The starting design is a nanobody (VHH) of 118 residues. Its target is a DUF2849 domain-containing protein from unclassified Paracoccus, and the sequence shown may be one domain of a longer protein. All the structures here are computer models, and each verdict on binding is calculated from them, not measured in a laboratory. Whether any of these designs really binds is unknown.

Target sequence: MARATHHIVTASDLRSGEVVYLTARNDWSVRMCDAQVMDAPDAAAASLAWAELQQADIVGPYLTSVQVQQGHAAPDHFREAFRATGPSNRFHGKQERA

Starting nanobody: QVQLVEYGGGSVQAGGYLRLSCVASGSSFSSYLMGWYRQAPGKERELVASILSPSNTNYADSVKGRFTISRDNAKNTVYLQMNSLKPEDTAVYYCAAMDYSTLRWSYWGQGTQVTVSS

Predicted structure:
């Protein structure tokens, strides 16, 4: 039996370069836990097409798979875990002070 | 798998109209997300409009109110009605379909030229 697949839309913010995630409010968050999780492929495809039209705000939107933990998106693959917690998404400036 | 063929391109004066058609062959047309892209010379290809269903359509801001995407699943055809054409609409227009197994725009037509003269 195939497992249900959970998808989110992710991109890079055009100005800051930060990793961002499409929310249910059609805005962008730096936190993966704020992402709208989609289980139906047609809903996922439609959200990606909408995101591709937001070229004034973001760059390179794509769908990626996630797990759901306590009702929120969480990394399904360690590459997405690294991307979500990498230098572009950690405390800006803290590495400079530490 | 799906094969896509565009029809209806041509030359028109500014303020004119054209209707593009995209005929799909292959299985499951009714379940595909369909889109129209365009590429002007020296520019990157851009999504212009997408359609999942009559109530689920999206448009680039540059074409809202002027272009209408529609589909006829019985004829396996997607349309782009282009009204109030402007010279900046000049481009090669491509029909595309999303492959749900990869979640990418994997199926593309050959493109049809639209030229709008001032």
């Amino acid at each position: 039996m195939a497992r249900a697949t959970h998808h989110i839309v992710t991109a890079s913010d055009l100005r800051s370069g930060e990793v961002v995630y499409l929310t249910a409010r059609n805005d962008w968050s730096v936190r993966m836990c704020d992402a709208q999780v989609m289980d139906a492929p047609d809903a996922a495809a439609a959200s990606l097409a909408w995101a591709e039209l937001q070229q004034a705000d973001i760059v390179g939107p794509y769908l990626t798979s996630v797990q759901v933990q306590q009702g929120h998106a969480a990394p399904d693959h360690f590459r997405e875990a690294f991307r979500a917690t990498g230098p572009s998404n950690r405390f800006h400036g803290k590495q400079e002070r530490a | 798998q799906v094969q896509l063929v565009e029809y209806g391109g041509g030359s028109v004066q500014a303020g004119g109209y054209l209707r593009l058609s995209c005929v799909a062959s292959g299985s499951s047309f009714s379940s595909y997300l369909m889109g129209w892209y365009r590429q002007a010379p020296g520019k990157e290809r851009e999504l212009v409009a997408s359609i999942l269903s009559p109530s689920n359509t999206n448009y680039a801001d540059s074409v809202k109110g002027r272009f209408t995407i529609s589909r006829d699943n019985a004829k396996n055809t997607v349309y782009l009605q282009m009204n109030s054409l402007k010279p900046e609409d000049t481009a090669v227009y491509y029909c595309a379909a999303m492959d749900y197994s990869t979640l990418r725009w994997s199926y593309w037509g050959q493109g049809t030229q639209v030229t709008v003269s001032s």

Residues are numbered straight along each chain, not by an antibody scheme. How does the design sit? In the model it leans on a helical stretch of the target running from P41 to L53, with H7 and L63 on nearby strands. This surface is mostly small and greasy, with acidic residues at D42 and E52.

The binder's CDR3 does much of the work. Y100 lies against target P41, D42 and A45, M98 against A45 and L48, and L103 against H7 and L63, while W105 hydrogen-bonds to E52. From CDR1, L33 meets A45. From CDR2, L52 meets D42 and N58 meets W50. Two framework residues help: Y37 hydrogen-bonds to E52, and L47 rests on A49 and L53.

This design is our first incumbent. Each mutant is made from the incumbent of the moment and compared with it.

## Mutant 1: Y100→F, S101→D and L103→Y

Problem: Three changes fall together in CDR3. Do Y100→F, S101→D and L103→Y make this binder a better binder, as predicted?

Solution: Yes, the model predicts a better one, and all three changes are carried forward. F100 keeps its predecessor's contacts with target P41, D42 and A45, so the hydroxyl is not needed for them. D101, like S101, has no steady partner. The contacts move at position 103: the leucine touched H7 and L63, whereas the tyrosine keeps L63 and adds P41, A44 and A45. A larger aromatic side chain probably covers more of this surface, but the three changes are not separated.

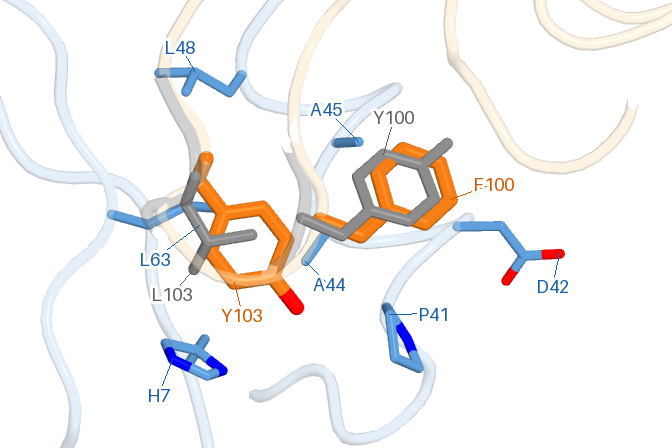
Y100→F and L103→Y, old side chains gray and new ones orange, near target residues P41, D42, A44, A45 and L63 in blue, with the old binder laid onto the new pose. In every panel, a dashed line is a polar contact in that particular model; the text follows the consensus of the predictions, so the two can differ.

## Mutant 2: Y59→F, F100→G and R104→T

Problem: One change is in CDR2 and two are in CDR3. Categorise the predicted effect of Y59→F, F100→G and R104→T: affinity-enhancing, affinity-reducing or affinity-neutral?

Solution: Affinity-reducing, by a large predicted margin, so the incumbent stays. In the incumbent, F100 covers target P41, D42 and A45, Y59 only brushes L53, and R104 has no steady contact. The mutant gives no reliable placement for any of the three. Glycine has no side chain to replace the phenylalanine ring, which may well matter here, but the trial cannot divide the blame.

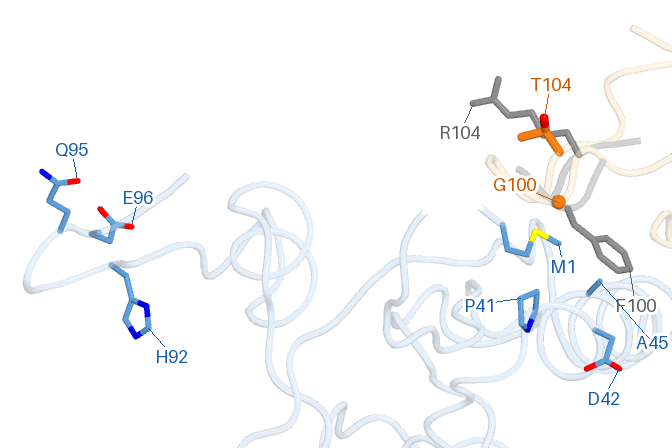
F100→G and R104→T, with target residues P41, D42, A45 and E96 among those drawn.

## Mutant 3: Y59→I and Y103→L

Problem: True or false: compared with the incumbent, Y59→I with Y103→L is predicted to change binding to the target very little?

Solution: False; predicted binding deteriorates, and neither change is kept. I59 grazes target L53 just as Y59 did. At 103, leucine regains H7 and holds P41, A44 and L63, but loses A45. One reading is that leucine, lacking an aromatic ring, is a poorer match for this surface, though the change at 59 may also contribute.

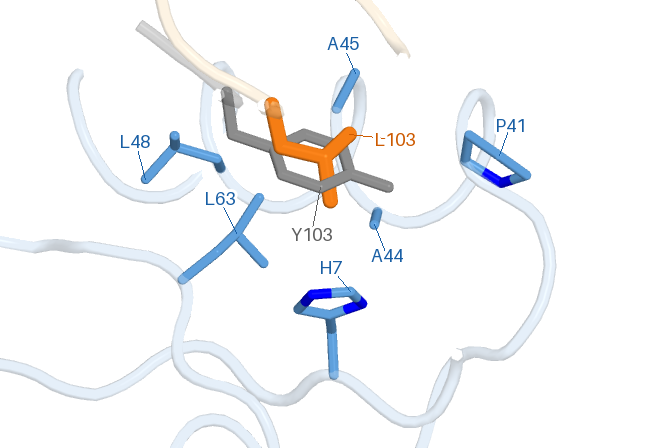
Y103→L, near target residues H7, P41, A44, A45 and L63.

## Mutant 4: S53→T

Problem: S53 lies in CDR2. Would ordering S53→T give me a better binder than I have now, according to the prediction?

Solution: No, an equivalent binder is expected, and the incumbent keeps S53. Neither the serine nor the threonine has a steady contact with the target. The change adds one methyl group and keeps the hydroxyl, and with no partner nearby, it is reasonable that so small a difference goes unnoticed.

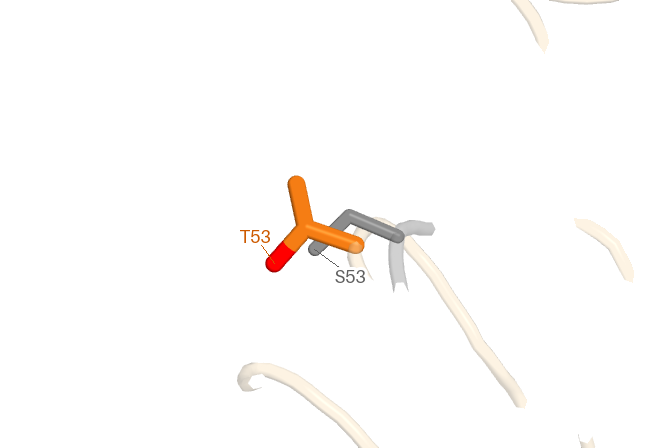
S53→T, with no target residue close enough to be drawn.

## Mutant 5: L33→F and R104→D

Problem: Now CDR1 and CDR3 change together. Does the L33→F, R104→D variant show enhanced predicted affinity over the incumbent?

Solution: No, it is greatly diminished in the prediction, and both changes are dropped. L33 rests on target A45 in the incumbent, while R104 has no steady partner. In the mutant neither new residue is placed with confidence. Phenylalanine is bulkier than leucine and may not fit beside A45, but R104→D also reverses a charge, so the cause stays open.

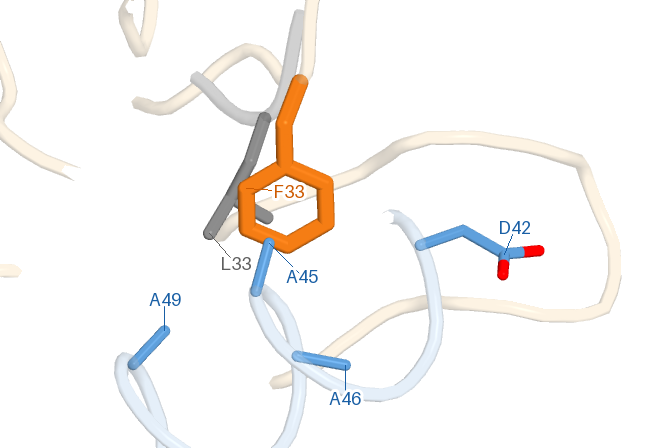
L33→F, near target residues D42, A45, A46 and A49.

## Mutant 6: S50→T and Y59→L

Problem: Both changes are in CDR2. Do S50→T and Y59→L make this binder a better binder in the model's prediction?

Solution: Yes, a better one is predicted, and both changes join the incumbent. S50 made only slight contact with target A49; T50 rests on it firmly. L59 brushes L53 much as Y59 did. Meanwhile L47 of the binder gives up its own contact with A49. Threonine's extra methyl group plausibly accounts for the closer contact with alanine, but whether that contact or the change at 59 brings the gain is not settled here.

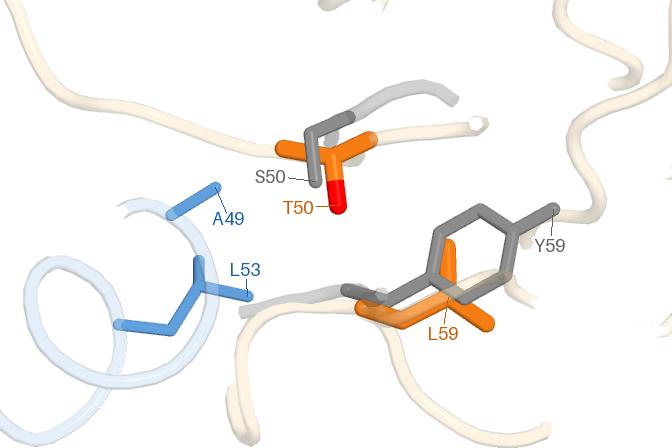
S50→T and Y59→L, near target residues A49 and L53.

## Mutant 7: F100→L and Y103→V

Problem: Two CDR3 aromatics become aliphatic. Categorise the predicted effect of F100→L with Y103→V: affinity-enhancing, affinity-reducing or affinity-neutral?

Solution: Affinity-reducing, and strongly so in the prediction; the incumbent is unchanged. It relies on F100 against target P41, D42 and A45, and on Y103 against P41, A44, A45 and L63. Neither replacement is placed reliably. Both are smaller and lack a ring, so they probably cover less of the helix, though the pair cannot say which loss counts more.

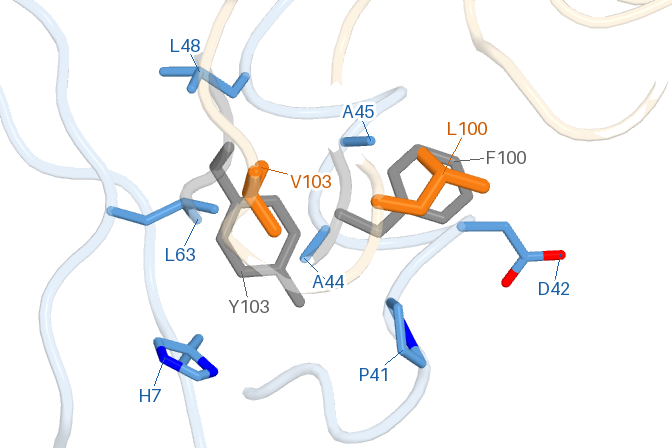
F100→L and Y103→V, near target residues P41, D42, A44, A45 and L63.

## Mutant 8: L33→I

Problem: Position 33 returns, this time alone. True or false: compared with the incumbent, L33→I is predicted to change binding very little?

Solution: False; predicted binding deteriorates badly, and L33 stays. Leucine and isoleucine have the same number of atoms and are similarly greasy, yet the contact between L33 and target A45 has no dependable counterpart in the mutant. What differs is shape, since isoleucine branches closer to the backbone. The likely inference is that this spot is sensitive to shape as well as greasiness.

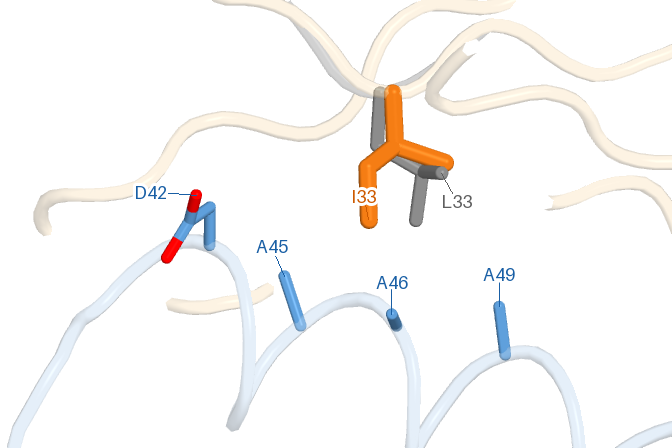
L33→I, near target residues D42, A45, A46 and A49.

## Mutant 9: L59→Y and Y103→P

Problem: L59→Y restores the starting residue in CDR2, while Y103→P alters CDR3. Would ordering this pair give me a better binder than I have now, by prediction?

Solution: No, a worse binder is expected, and the incumbent keeps L59 and Y103. Y59 still only grazes target L53. The visible loss is at 103, where tyrosine touches P41, A44, A45 and L63 but proline keeps L63 alone. Proline is small and has no aromatic ring, which may explain the lost coverage, although the change at 59 is not ruled out.

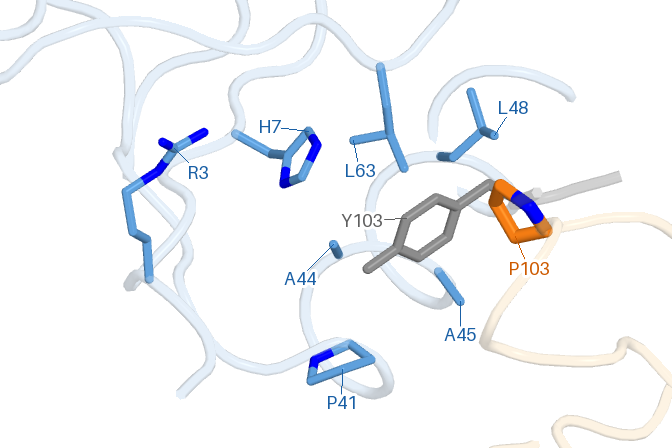
Y103→P, near target residues P41, A44, A45 and L63.

## Mutant 10: M98→W

Problem: M98 sits early in CDR3. Does the M98→W variant show enhanced predicted affinity over the incumbent?

Solution: No, it is much diminished in the prediction, and M98 remains. In the incumbent this methionine rests on target A45. The tryptophan has no trustworthy placement. Here a single change carries the whole effect. Methionine is slim and flexible, tryptophan large and rigid, so crowding is a fair guess.

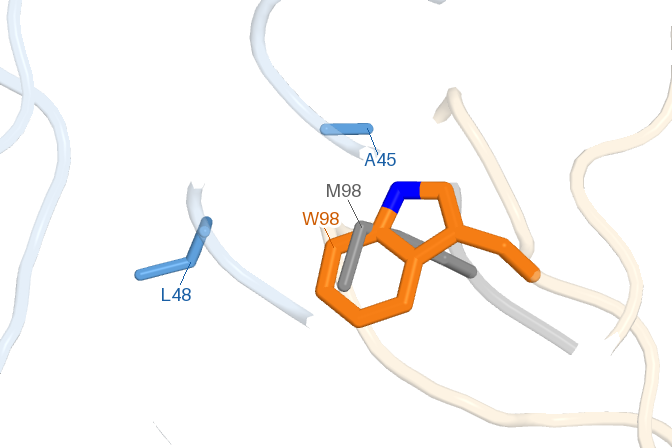
M98→W, near target residues A45 and L48.

## Mutant 11: Y103→L

Problem: Leucine comes back at 103, now with no companion. Does Y103→L make this binder a better binder, as predicted?

Solution: No, a far worse one is predicted, so Y103 stays. Yet look at the contacts: L103 keeps target P41, A44, A45 and L63, and even adds H7. The contact list does not explain the drop. It does teach caution, because touching more residues is not the same as binding better. Tyrosine's ring and hydroxyl are what leucine lacks, and either may matter.

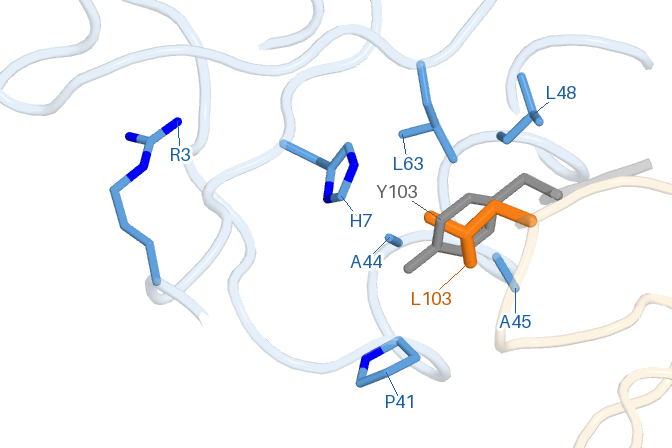
Y103→L, near target residues H7, P41, A44, A45 and L63.

## Mutant 12: L52→I

Problem: L52 is in CDR2. Categorise the predicted effect of L52→I: affinity-enhancing, affinity-reducing or affinity-neutral?

Solution: Affinity-reducing, according to the prediction, and L52 is retained. I52 still lies against target D42, and binder residue L33 even gains A46 and A49. The contacts therefore don't account for the loss. As the two side chains differ mainly in where they branch, a less comfortable fit is possible.

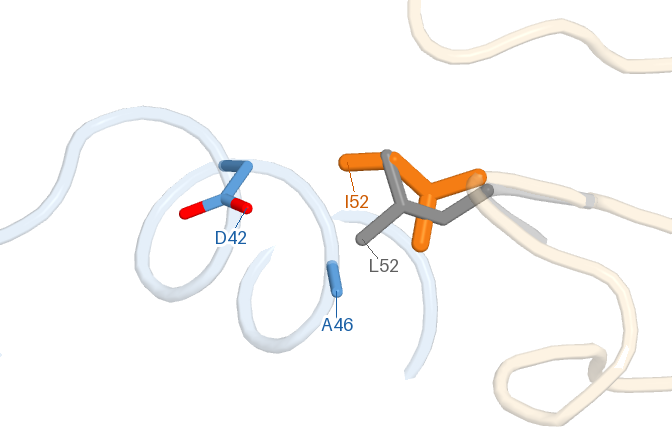
L52→I, near target residues D42 and A46.

## Mutant 13: N56→T, N58→V and L59→V

Problem: Three CDR2 residues change at once. True or false: compared with the incumbent, N56→T, N58→V and L59→V are predicted to change binding very little?

Solution: False; predicted binding deteriorates sharply, and none of the three is kept. T56 grazes target A46 as N56 did, and V59 grazes L53 as L59 did. V58 holds W50 and adds L53. On contacts alone this looks no poorer, so they offer no explanation, and the three changes cannot be told apart.

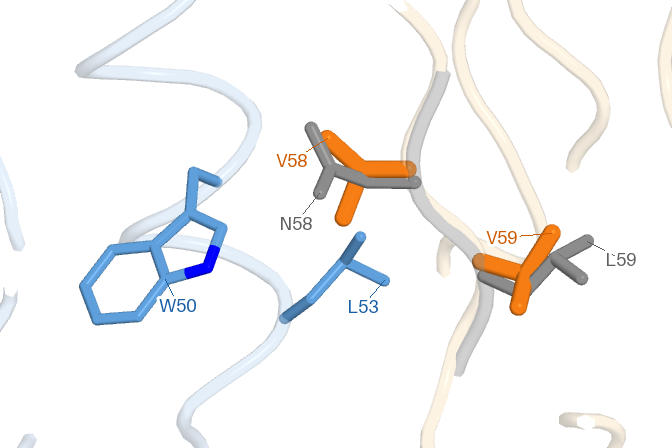
N58→V and L59→V, near target residues W50 and L53.

## Mutant 14: F100→L and Y103→I

Problem: Both CDR3 aromatics become aliphatic again, with isoleucine at 103. Would ordering F100→L with Y103→I give me a better binder than I have now, on the prediction?

Solution: No, a worse binder is expected, and F100 and Y103 stay. L100 keeps only target D42, losing P41 and A45. I103 keeps A45 and L63, losing P41 and A44. Elsewhere L33 gains A46 and A49, and L47 gains A49, without making up the predicted deficit. Losing two broad rings is a plausible cause, with the share of each unknown.

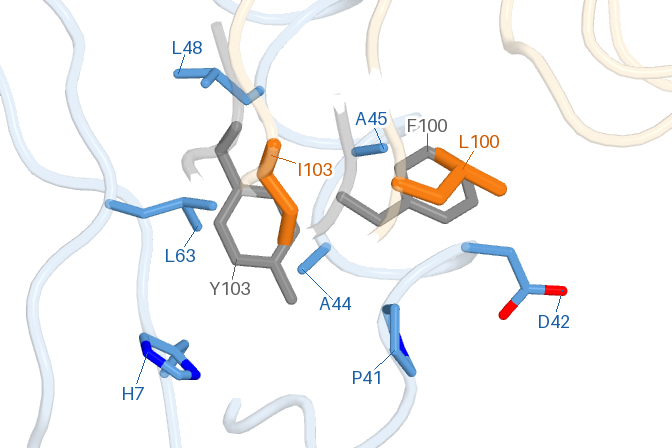
F100→L and Y103→I, near target residues P41, D42, A44, A45 and L63.

## Mutant 15: L52→D, F100→Y and Y103→L

Problem: One CDR2 change joins two in CDR3. Does the L52→D, F100→Y, Y103→L variant show enhanced predicted affinity over the incumbent?

Solution: No, it is comparable in the prediction, and the incumbent is kept as it was. D52 has no steady contact, where L52 met target D42. Y100 holds D42 and A45 but not P41, L103 holds P41, A45 and L63 but not A44, and T50 loses A49. The contacts look thinner, yet the prediction holds level, and they don't tell us why. Y103→L alone is predicted to be very costly, so its effect seems to depend on its companions.

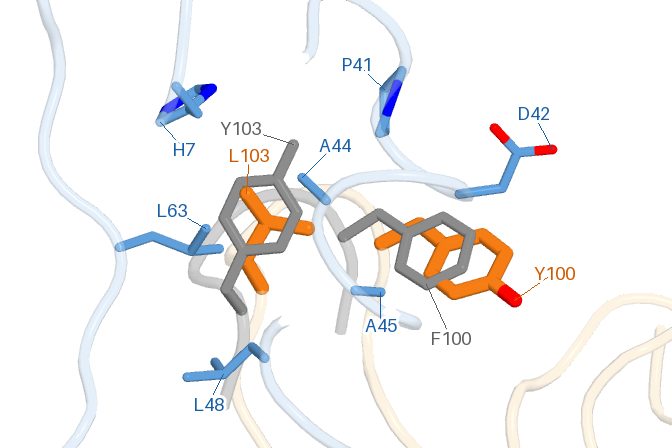
F100→Y and Y103→L, near target residues P41, D42, A44, A45 and L63.

## Mutant 16: L33→I and L52→Y

Problem: CDR1 and CDR2 change together. Do L33→I and L52→Y make this binder a better binder, as predicted?

Solution: No, a far worse one is predicted, and both leucines remain. The incumbent's contacts from L33 to target A45 and from L52 to D42 have no reliable equivalents. L33→I alone already brings a large predicted loss, so it may be enough to explain this one. What L52→Y adds cannot be read from the pair.

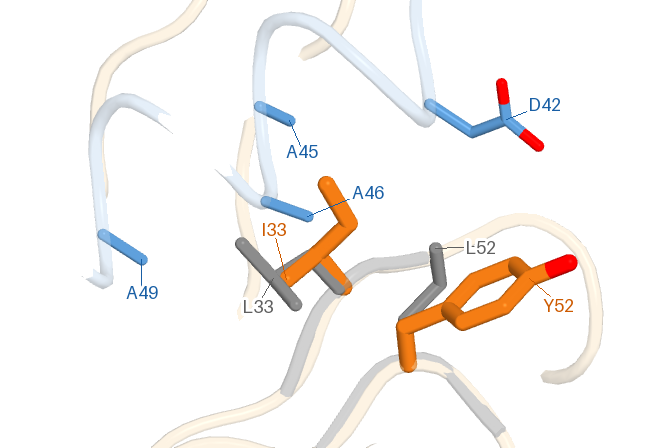
L33→I and L52→Y, near target residues D42, A45, A46 and A49, with the variant laid onto the earlier design's pose.

## Mutant 17: N58→S

Problem: N58 is in CDR2. Categorise the predicted effect of N58→S: affinity-enhancing, affinity-reducing or affinity-neutral?

Solution: Affinity-enhancing, in the prediction, and S58 enters the incumbent. N58 rests on target W50; S58 only skims W50 and L53. So the prediction improves while the contact weakens, which the contacts alone don't explain. Perhaps the smaller serine leaves less polar bulk against these two greasy residues.

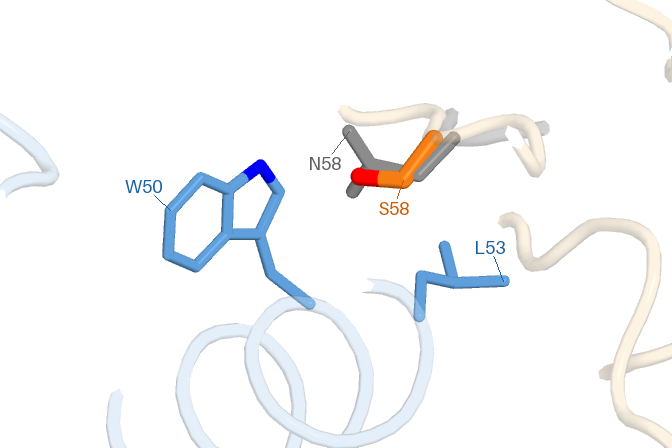
N58→S, near target residues W50 and L53.

## Mutant 18: T50→S

Problem: This change restores the starting serine in CDR2. True or false: compared with the incumbent, T50→S is predicted to change binding very little?

Solution: True; the predicted binding is about the same, and T50 stays. S50 touches target A49 only lightly, where T50 rests on it. In exchange, binder residue Y37 hydrogen-bonds to E52 and L47 gains A49. These gains may offset the lost methyl group.

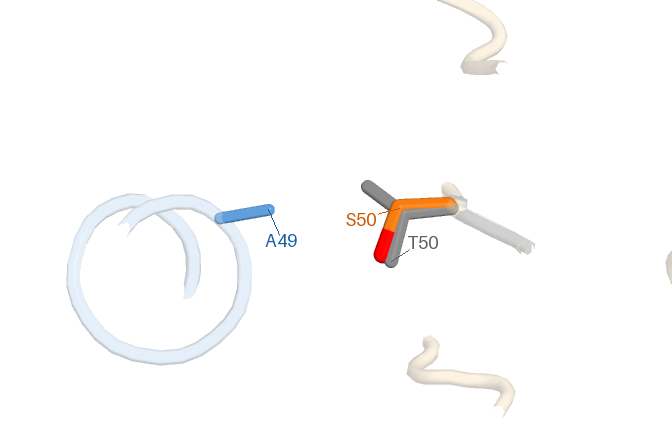
T50→S, near target residue A49, with the old binder laid onto the new pose.

## The final design

The last incumbent is the best overall, and is predicted to be far better than the starting design. It carries six changes: S50→T, N58→S, Y59→L, Y100→F, S101→D and L103→Y. The model is moderately confident of its interface.

Final nanobody: QVQLVEYGGGSVQAGGYLRLSCVASGSSFSSYLMGWYRQAPGKERELVATILSPSNTSLADSVKGRFTISRDNAKNTVYLQMNSLKPEDTAVYYCAAMDFDTYRWSYWGQGTQVTVSS

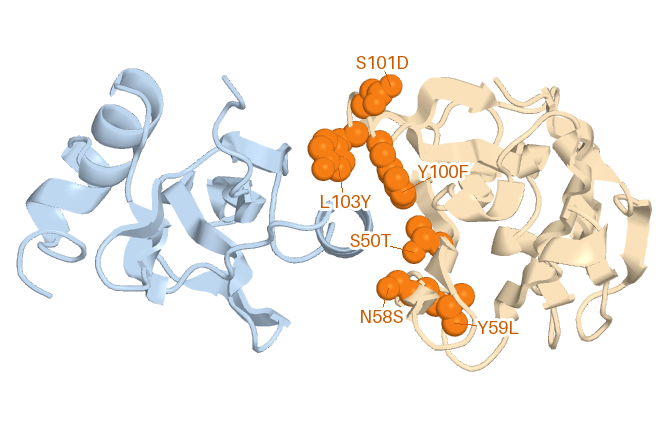
The whole final complex, target pale blue and binder pale orange, with the side chains that differ from the start as orange spheres.

## What this target wants from a binder

What do the predictions favor? First, a close greasy fit around target A45. L33 and M98 both rest there, and the single changes L33→I and M98→W are each predicted to be very costly. Keep leucine at 33 and methionine at 98, and be wary of swaps that look conservative.

Second, aromatic side chains along P41, D42 and A45. At 100, phenylalanine serves well and tyrosine appears in a comparable mutant; the mutants with leucine or glycine there fare worse, though always with other changes. At 103, tyrosine is favored. Leucine alone is predicted to be far worse, but it is tolerated alongside L52→D and F100→Y, so the rule is not absolute. Valine, isoleucine and proline at 103 appear only in losing combinations.

Third, restraint in CDR2. Leucine at 52 is predicted to beat isoleucine, while aspartate there is tested only in combination. A small serine at 58 is preferred to asparagine, beside W50 and L53. At 50, serine and threonine come out level in the final setting. Position 59 only grazes L53, and its best residue is never isolated.

Finally, W105 hydrogen-bonds to E52 in both the first and last designs. It is never varied, so keeping it is prudent, not proven. Above all, don't judge a change by its number of contacts: Y103→L gains one and is predicted to fall far behind, while N58→S loosens one and is predicted to improve.